Biochemist: The target is LexA repressor DNA-binding domain-containing protein, and LexA is best known as the bacterial repressor of the SOS response to DNA damage. The binder is an antibody Fv, one VH and one VL, each numbered sequentially along the chain shown.

Target: MNALDVTLEKITSYFRIHGIYPTVEWLVRNMALKRKTIIDRLKQLKQAGSITLANKFEIIGVASKKPWLCMPIVGVAA

Starting binder: VH: QVQLKESGPGLVAPSQSLSITCTVSGFSLTGALVNWVRQPPEKGLEWLGMIVVNGNSYYNSALKSRLSITKDNSKSQVFLKMNSLQTDDTARYYCAMRDVRSSKIYWGQGTLVTVSA VL: NIMMTQSPSSLAVSAGEKVTMSCKSSQSLLDSFLNKNFLAWYQQKPGQSPKLLIYWASTRASGVPDRFTGSGSGTDFTLTINSVQTEDLAVYYCHQTLPGSTFGGGTKLEIK

Folding the sequences together gives this model.
Amino acid sequence: MNALDVTLEKITSYFRIHGIYPTVEWLVRNMALKRKTIIDRLKQLKQAGSITLANKFEIIGVASKKPWLCMPIVGVAA
Amino acid sequence: QVQLKESGPGLVAPSQSLSITCTVSGFSLTGALVNWVRQPPEKGLEWLGMIVVNGNSYYNSALKSRLSITKDNSKSQVFLKMNSLQTDDTARYYCAMRDVRSSKIYWGQGTLVTVSA
Amino acid sequence: NIMMTQSPSSLAVSAGEKVTMSCKSSQSLLDSFLNKNFLAWYQQKPGQSPKLLIYWASTRASGVPDRFTGSGSGTDFTLTINSVQTEDLAVYYCHQTLPGSTFGGGTKLEIK
């Protein structure tokens, strides 16, 4: 699984659990990567149509070939 | 202590719309996923849909065209609207809340809606 | 859509007996990323709202007596009540929560 796929999986899993998208700062901590690396990946995911970004790299949407990955878990998930 | 209470119309005529309000106390909707579930008399439970922290709603695919779930965080209220009611929509309608940070799920007592001419 | 099949539809036992009921899903409920089965069991006593008993197939919810045991993985799940009490009279529902949500048809437990 490539770096963009791993990053997208972290974003979708966070949303499935919490019902909100993760921050850049959460991704930096969780993935143990530099902020510049996370920002670059988010730009590439946006370019690929996989995510929607607002200003300051806020994640506001996800598109997936597997639409169930864009849907929150209904039951206990945490 | 967390409590959920549904308030609805009781009796509705066929072809009309249903509006039910779920009022949540003791917990902020900004940390909650809220589900709507119905139960026809002497029958099983049916999931209708949910609204999540960011305000997006998700629906049972069989009912999606007739459902709308919205909320008002400042009033601690979640709203269910269902259009084009028929007699087989007669049921007790529940709201149920999942705390996104815990293993707890809270249910309201439900409100009976009867669809009858 | 995931179909959930519960069996039996009803049963009657004496207090103190062991009860086992089955829930089967048309698709695996194991989420490989989170490594959990997103299957819950609910108890609904007459005239009451559903009460969560078990989540993640086998984890008891807070305050649930340990006579209630959930087991299984993937597509086949079991709820066991090791020594049935008279207050256990209820309908028991399994509930899949992975994509969307589906309840099983329920198993009605009666005490002789």
């Amino acid at each position: 699984m490539n770096a963009l796929d791993v990053t997208l999986e972290k974003i979708t899993s966070y949303f499935r659990i919490h019902g909100i998208y993760p921050t850049v700062e959460w991704l930096v901590r969780n993935m143990a990567l530099k902020r510049k690396t996370i920002i670059d990946r988010l730009k590439q995911l946006k370019q690929a149509g996989s995510i929607t970004l607002a200003n300051k790299f806020e994640i506001i949407g996800v598109a997936s070939k597997k639409p169930w990955l864009c849907m929150p878990i209904v039951g206990v998930a945490a | 202590q967390v409590q959920l209470k549904e308030s609805g119309p009781g009796l509705v005529a066929p072809s009309q719309s249903l509006s039910i309000t779920c009022t949540v106390s003791g917990f902020s909707l900004t940390g909650a996923l809220v589900n709507w579930v119905r139960q026809p008399p002497e029958k099983g439970l049916e999931w209708l849909g949910m609204i999540v922290v960011n305000g997006n709603s998700y629906y049972n695919s069989a009912l999606k065209s007739r459902l709308s779930i919205t909320k008002d965080n400042s009033k601690s209220q979640v709203f269910l609207k269902m259009n084009s009611l028929q007699t087989d929509d007669t049921a007790r309608y529940y709201c149920a809340m999942r705390d996104v940070r815990s293993s707890k799920i809270y249910w309201g007592q439900g409100t009976l809606v009867t669809v009858s001419a | 859509n995931i179909m959930m099949t519960q069996s039996p539809s009803s049963l009657a036992v004496s207090a103190g007996e062991k009860v086992t009921m089955s829930c089967k899903s048309s698709q695996s409920l194991l989420d490989s990323f989170l490594n959990k089965n997103f299957l819950a069991w609910y108890q609904q006593k007459p005239g009451q709202s559903p009460k969560l008993l078990i989540y993640w197939a086998s984890t008891r919810a807070s305050g649930v007596p340990d006579r209630f045991t959930g087991s299984g993985s993937g597509t086949d799940f079991t709820l066991t009540i090791n020594s049935v009490q008279t207050e256990d009279l209820a309908v028991y529902y399994c509930h899949q929560t992975l994509p969307g949500s589906t309840f099983g048809g329920g198993t009605k437990l009666e005490i002789k």

Where does the binder sit?

Structural biologist: On a mostly greasy surface. The target's tail, from Met71 to Ala78, runs between VH and VL, and the helix carrying Glu9, Arg16 and Ile17 lies alongside, mostly under VL. The tail offers small hydrophobic side chains and exposed backbone; the helix adds charge. Every structure here is modelled, and whether an edit raises, lowers or preserves binding is judged by computation, not measured.

Biochemist: Trial 1 is VH M50W + VL S101I. Met50, in CDR-H2, packs against the target's Pro72 and Val74; Ser101, in CDR-L3, also rests on Val74. True or false: this pair would boost the binder's affinity for the target.

Structural biologist: False; predicted affinity goes down, by a large margin. The model no longer places the binder reliably, so there are no new contacts to read. Both edits add bulk beside Val74, which may crowd the tail, but the trial can't say which matters more. Neither is kept.

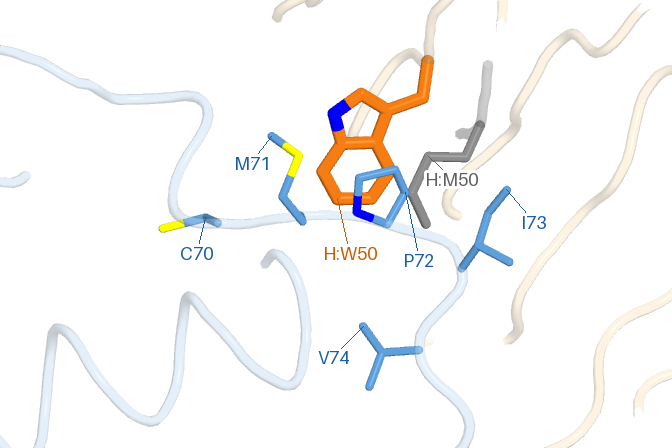
VH M50W, with the old side chain in gray, the new one in orange and the target's Cys70 to Val74 in blue. Each close-up shows one of several predicted models, with close polar atoms joined by dashes; some don't hold up in repeat predictions, and the text doesn't count them.

Biochemist: Trial 2 is VH S103I, in CDR-H3. Ser103 only grazes the target's Val76. Is binding lost?

Structural biologist: Yes, binding is predicted to decline, and steeply. Again no dependable placement emerges, so the contacts offer no explanation. Ser103 stays.

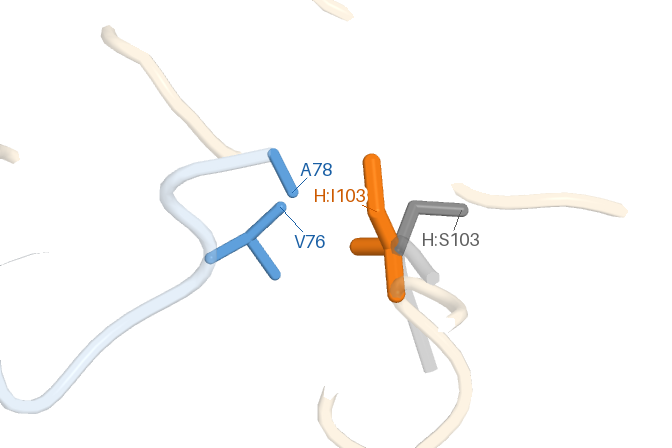
VH S103I laid onto the earlier design's pose, near the target's Val76 and Ala78.

Biochemist: Trial 3 is VL W56Y + L98W + P99K. Trp56, in CDR-L2, packs on the target's Val76, Ala77 and Ala78, and its side chain hydrogen-bonds to the backbone of Val76. In CDR-L3, Leu98 grazes Arg16 and Ile73, and Pro99 grazes Met71. Would ordering this give me a better binder than I have now?

Structural biologist: Yes, a better binder, by prediction, and all three edits carry forward. Tyr56 keeps only the packing on Val76. Trp98 packs on the target's Arg16, with a hydrogen bond to it from the binder's own backbone, and Lys99 packs on Trp68. Elsewhere, VH Tyr58 gains a hydrogen bond to the backbone of Cys70, while VL Asp31 loses its salt bridge with Arg16. The likely gain is the broad aromatic surface now against Arg16, though the three edits aren't separated.

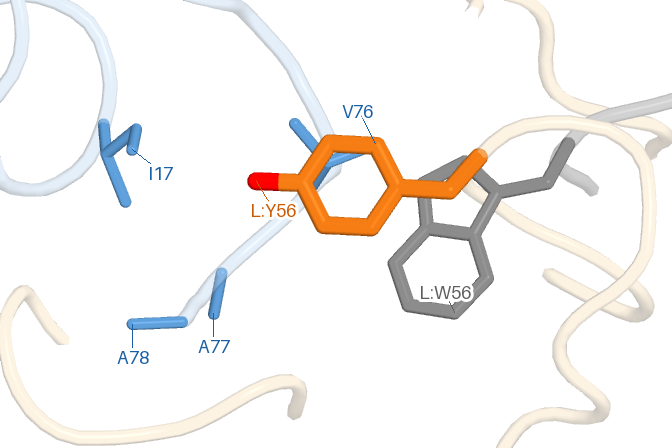
VL W56Y, with the target's Ile17, Val76, Ala77 and Ala78.

Biochemist: Trial 4 is VL Y55A. Tyr55 is a framework residue that packs on the target's Val76. What does the edit do to binding?

Structural biologist: It weakens binding, according to the model. Ala55 merely skims Val74 and Gly75. VL Tyr56 and Lys36 pick up packing on Ile17, but VH Tyr58 loses its packing on Pro72. Alanine is probably just too small to replace the ring. Tyr55 stays.

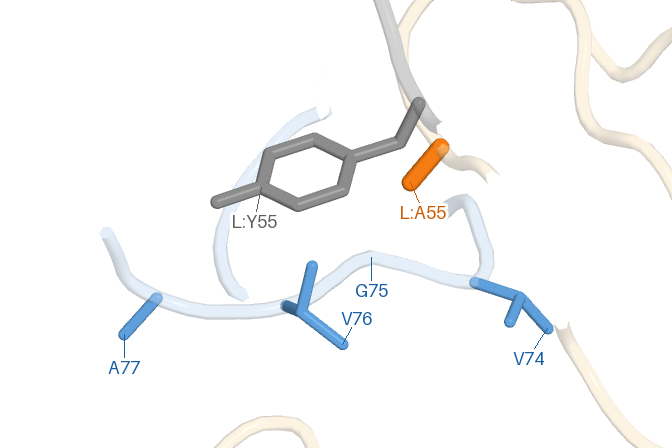
VL Y55A, with the target's Val74, Gly75, Val76 and Ala77.

Biochemist: Trial 5 is VH R98K + VH S102R + VL L34F. In CDR-H3, the Arg98 side chain hydrogen-bonds to the backbone of the target's Ile17, Ile73 and Val76, while Ser102 only brushes Ala77. Leu34, in CDR-L1, packs on Ser13 and Ile17. True or false: this set would boost affinity.

Structural biologist: False; predicted affinity goes down. Lys98 packs on Val76 but makes none of arginine's hydrogen bonds. Arg102 still only brushes Ala77, and Phe34 actually gains packing on Tyr14 and Trp26. The lost hydrogen bonds are the likeliest cost, although the edits came together. The best design so far is unchanged.

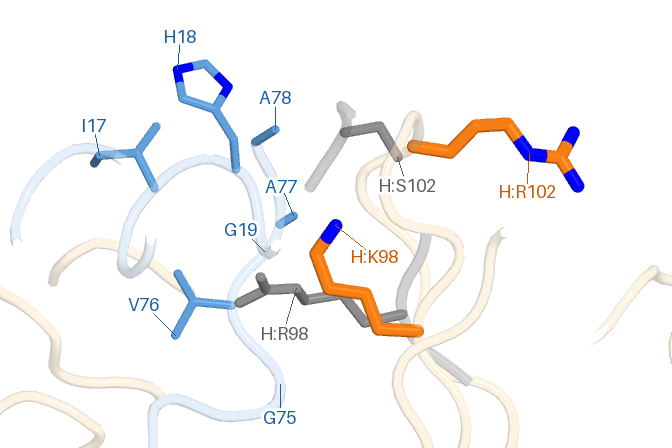
VH R98K and S102R, with the target's Ile17, His18, Gly19 and Gly75 to Ala78.

Biochemist: Trial 6 is VH S102M alone, at that same CDR-H3 serine beside the target's Ala77. Is binding lost?

Structural biologist: Yes, binding is expected to decline. Met102 finds no lasting contact, and two side-chain hydrogen bonds to the target's backbone vanish elsewhere: Tyr58 to Cys70 and Arg98 to Ile73. A larger greasy side chain with no partner probably brings only disturbance. Ser102 stays.

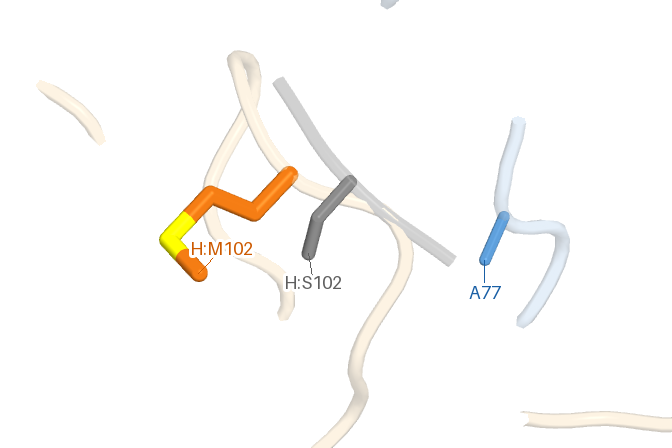
VH S102M, with the target's Ala77.

Biochemist: Trial 7 is VH V53P + Y58L, both in CDR-H2. Val53 packs on the target's Ile20. Tyr58 packs on Cys70, Met71 and Pro72, and its side chain hydrogen-bonds to the backbone of Cys70. Would ordering this give me a better binder?

Structural biologist: No, a much worse one, by prediction. The binder loses any trustworthy placement. Leucine has neither tyrosine's ring nor its hydroxyl, which may be the main loss, but proline's rigidity could contribute too. Both edits are dropped.

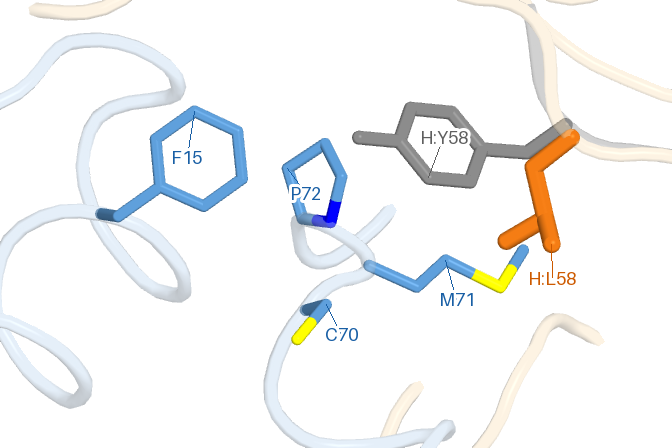
VH Y58L laid onto the earlier design's pose, with the target's Phe15, Cys70, Met71 and Pro72.

Biochemist: Trial 8 is VH S103Y, in CDR-H3, where Ser103 now just touches the target's Ala77. What does it do to binding?

Structural biologist: It weakens binding in the prediction, despite appearances. Tyr103 packs on His18 and Ala77 and hydrogen-bonds to His18, and Arg98 adds a hydrogen bond to the backbone of His18. The one listed loss is VL Phe33's packing on Ser13. The contacts don't explain the decline. Ser103 stays.

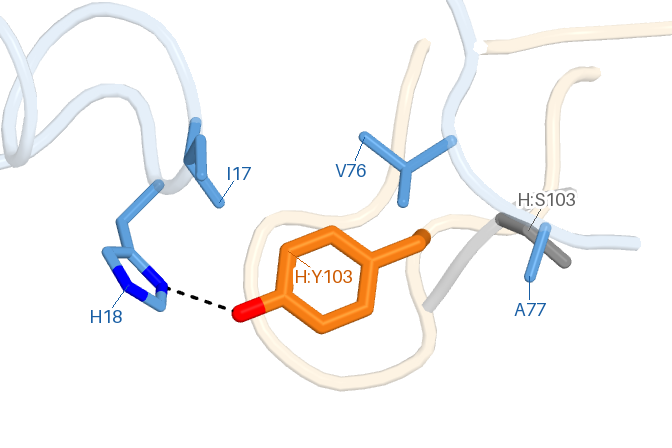
VH S103Y, with the old binder laid onto the new pose, near the target's Ile17, His18, Val76 and Ala77.

Biochemist: Trial 9 is VH R98N + VH I105L + VL S101A. Arg98 holds the backbone of the target's Ile17, Ile73 and Val76; Ile105, also in CDR-H3, packs on Gly75; Ser101, in CDR-L3, brushes Val74. True or false: this set would boost affinity.

Structural biologist: False; affinity is predicted to go down. None of the three new residues keeps a steady contact, though VH Val100 gains packing on Ile20. Asparagine is shorter than arginine and uncharged, so it probably can't reach the same backbone, but the drop can't be pinned on one edit. All three are set aside.

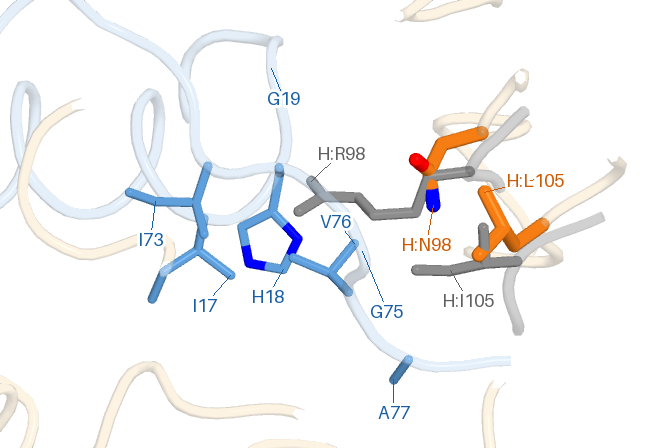
VH R98N and I105L, with the target's Ile17, His18, Gly19, Ile73, Gly75, Val76 and Ala77.

Biochemist: Trial 10 is VH Y58R + VL K99I. Tyr58 has the contacts with the target's Cys70, Met71 and Pro72 described earlier, and Lys99 packs on Trp68. Is binding lost?

Structural biologist: Yes, a large decline is predicted, again without a reliable placement. Arginine can hydrogen-bond but has no aromatic ring, so the ring at VH 58 may be what is missed. Isoleucine at VL 99 could share the blame. Tyr58 and Lys99 both stay.

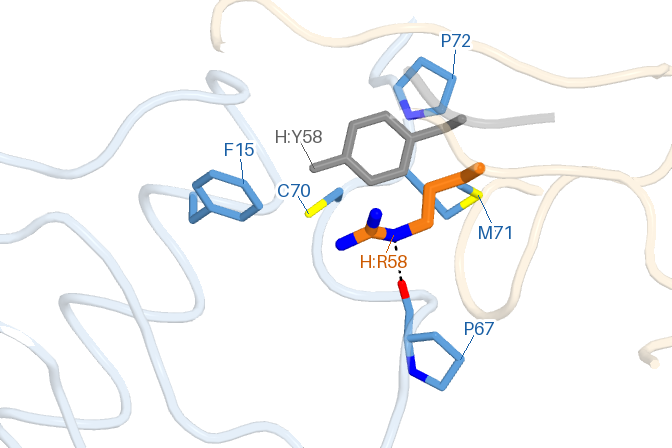
VH Y58R, with the target's Phe15, Pro67, Cys70, Met71 and Pro72.

Biochemist: Trial 11 is VL Y56M, in CDR-L2, where Tyr56 packs on the target's Val76. Would ordering it give me a better binder?

Structural biologist: No, a worse binder, by prediction. Met56 only skims Val76 and Ala77. The flexible chain seems a poor stand-in for a flat ring. Tyr56 stays.

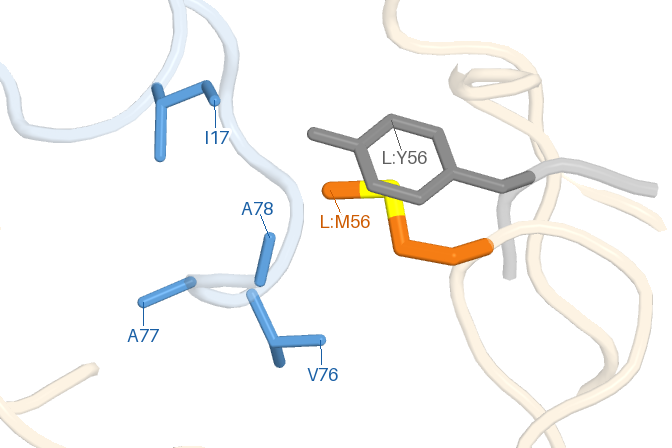
VL Y56M, with the target's Ile17, Val76, Ala77 and Ala78.

Biochemist: Trial 12 is VH V53I, in CDR-H2, one carbon larger than the valine that packs on the target's Ile20. What does it do to binding?

Structural biologist: It weakens binding, the model suggests. Ile53 still packs on Ile20, and nothing else in the contacts changes, so they don't explain the result. Val53 stays.

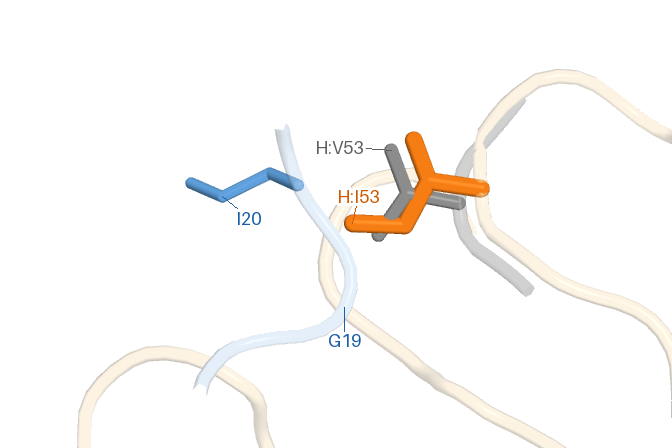
VH V53I, with the target's Gly19 and Ile20.

Biochemist: Trial 13 is VH I105A + VL Y56T. Ile105 packs on the target's Gly75, and Tyr56 on Val76. True or false: this pair would boost affinity.

Structural biologist: False; predicted affinity goes down. Ala105 still packs on Gly75, but Thr56 holds nothing. VL gains a few helix contacts, including a hydrogen bond from Asp31 to Ser13, while VH Met50 lets go of Pro72 and Val53 of Ile20. Losing the ring at VL 56 is a plausible cause, though not an isolated one. Neither edit is kept.

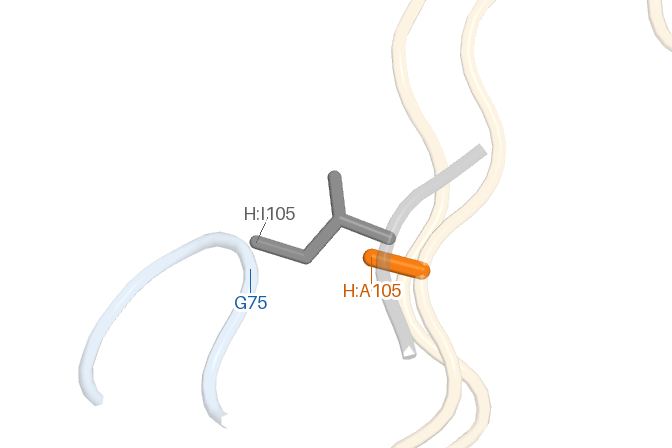
VH I105A, with the old binder laid onto the new pose, near the target's Gly75.

Biochemist: Trial 14 is VL D31E + F33Y + Y55K. In CDR-L1, Asp31 has no steady contact and Phe33 packs on the target's Glu9, Lys10 and Ser13. Framework Tyr55 packs on Val76. Is binding lost?

Structural biologist: Yes, and the predicted decline is large. Glu31 only grazes Ser13 and Arg16. Tyr33 keeps Glu9 and Lys10 and adds a hydrogen bond to Lys10, but Lys55 touches nothing steadily. Swapping a ring for a charged chain beside greasy Val76 is the likeliest harm, though the edits came as a set. The best design so far stands.

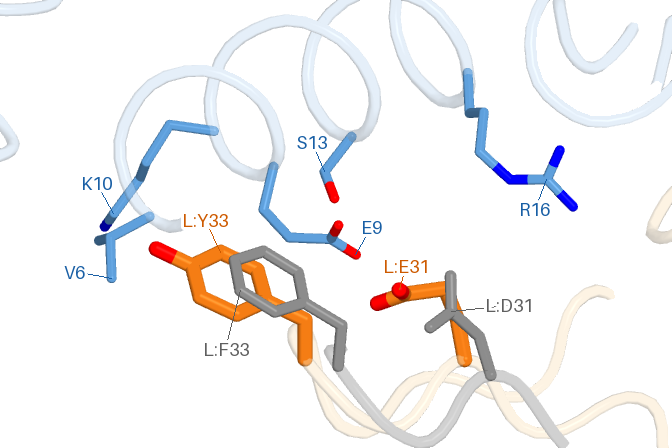
VL F33Y and D31E, with the target's Val6, Glu9, Lys10, Ser13 and Arg16.

Biochemist: Trial 15 is VL D31Y alone, at that same idle CDR-L1 aspartate. Would ordering it give me a better binder?

Structural biologist: Yes, a better binder is predicted, and D31Y carries forward. Tyr31 packs on the target's Glu9, Ser13, Arg16 and Leu69 and hydrogen-bonds to Glu9. VH Tyr58 loses its hydrogen bond to Cys70 in this model. A large aromatic residue probably pays here by covering helix surface that aspartate left bare.

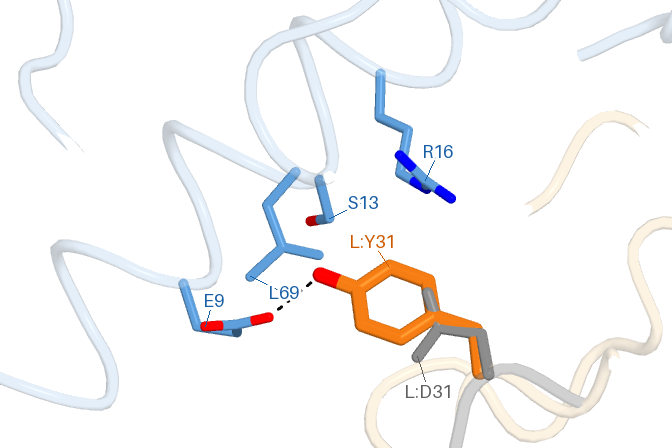
VL D31Y, with the target's Glu9, Ser13, Arg16 and Leu69.

Biochemist: Trial 16 is VL K99Y, in CDR-L3, where Lys99 packs on the target's Trp68. What does it do to binding?

Structural biologist: It weakens binding, by prediction. Tyr99 packs on Pro67, Trp68 and Met71, more than lysine did, and VH Tyr58 regains its hydrogen bond to Cys70. Against that, VL Tyr56 loses its packing on Val76. That loss may contribute, but the contacts don't clearly account for the result. Lys99 stays.

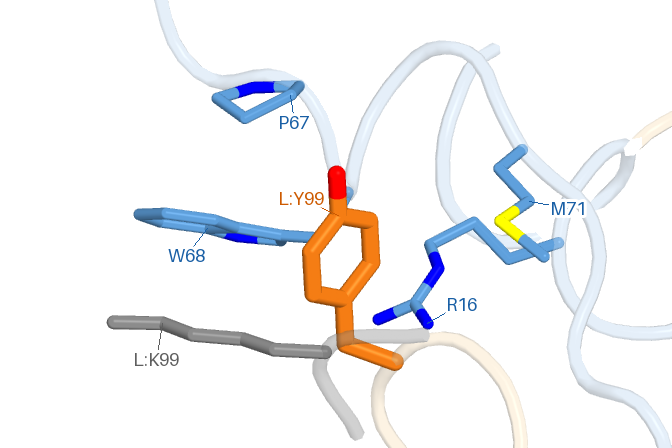
VL K99Y, with the target's Arg16, Pro67, Trp68 and Met71.

Biochemist: Trial 17 is VH N35F + S103L. Asn35, in CDR-H1, packs on the target's Val74, and Ser103, in CDR-H3, on Ala77. True or false: this pair would boost affinity.

Structural biologist: True; predicted affinity goes up, and both edits carry forward. Phe35 still packs on Val74, while Leu103 spreads over His18, Ala77 and Ala78. VH Tyr58 again hydrogen-bonds to the backbone of Cys70, though VL Leu34 loses Ile17. The likely gain is leucine's greasy cover over the tail, but Phe35's share is unknown.

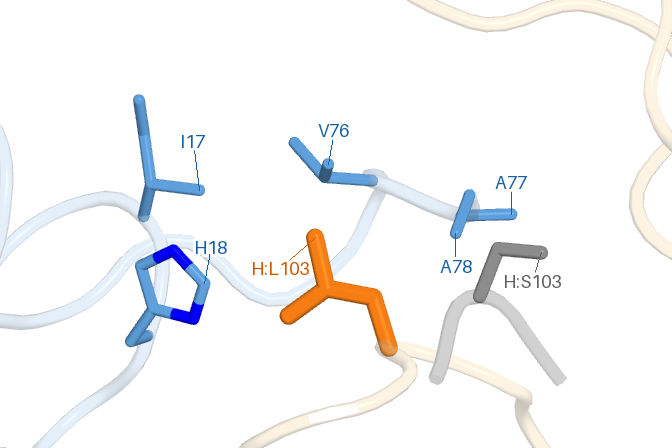
VH S103L, with the target's Ile17, His18, Val76, Ala77 and Ala78.

Biochemist: So which design finishes on top?

Structural biologist: The one from trial 17, carrying VH N35F + S103L and VL D31Y + W56Y + L98W + P99K. It is predicted to bind far better than the starting design.

Final binder: VH: QVQLKESGPGLVAPSQSLSITCTVSGFSLTGALVFWVRQPPEKGLEWLGMIVVNGNSYYNSALKSRLSITKDNSKSQVFLKMNSLQTDDTARYYCAMRDVRSLKIYWGQGTLVTVSA VL: NIMMTQSPSSLAVSAGEKVTMSCKSSQSLLYSFLNKNFLAWYQQKPGQSPKLLIYYASTRASGVPDRFTGSGSGTDFTLTINSVQTEDLAVYYCHQTWKGSTFGGGTKLEIK

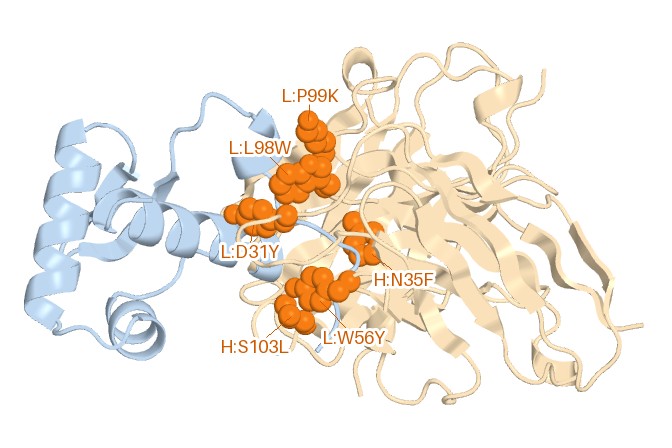
The whole final complex, with the target in pale blue, the binder in pale orange and the side chains that differ from the start as orange spheres.

Biochemist: What does this target want from a binder?

Structural biologist: The predictions favor aromatic side chains at several fixed points. VH 58 wants tyrosine, against Cys70, Met71 and Pro72; leucine and arginine both came with large predicted losses, each alongside another edit. VL 55 and 56 want tyrosine against Val76: alanine at 55 and methionine at 56 each did worse alone. VL 31 favors tyrosine over the helix, and VL 98 carries a tryptophan on Arg16, though that one was never tested alone.

VH 98 favors arginine, whose side chain reaches the target's exposed backbone; lysine and asparagine both lost those hydrogen bonds, in mixed sets. VL 99 favors lysine on Trp68, as tyrosine did worse alone.

Fit matters as much as greasiness. VH 53 favors valine, since even isoleucine scored as weaker. At VH 103, leucine came with a gain alongside N35F, yet isoleucine and tyrosine, tried alone in earlier designs, did worse, so don't read it as a call for just any large side chain. Avoid bulk at VH 102, where methionine found no partner, and be wary of it at VH 50 and VL 101, where it was tried only as a pair.

And don't judge by contacts alone: S103Y and K99Y both gained them and were still predicted to bind less well.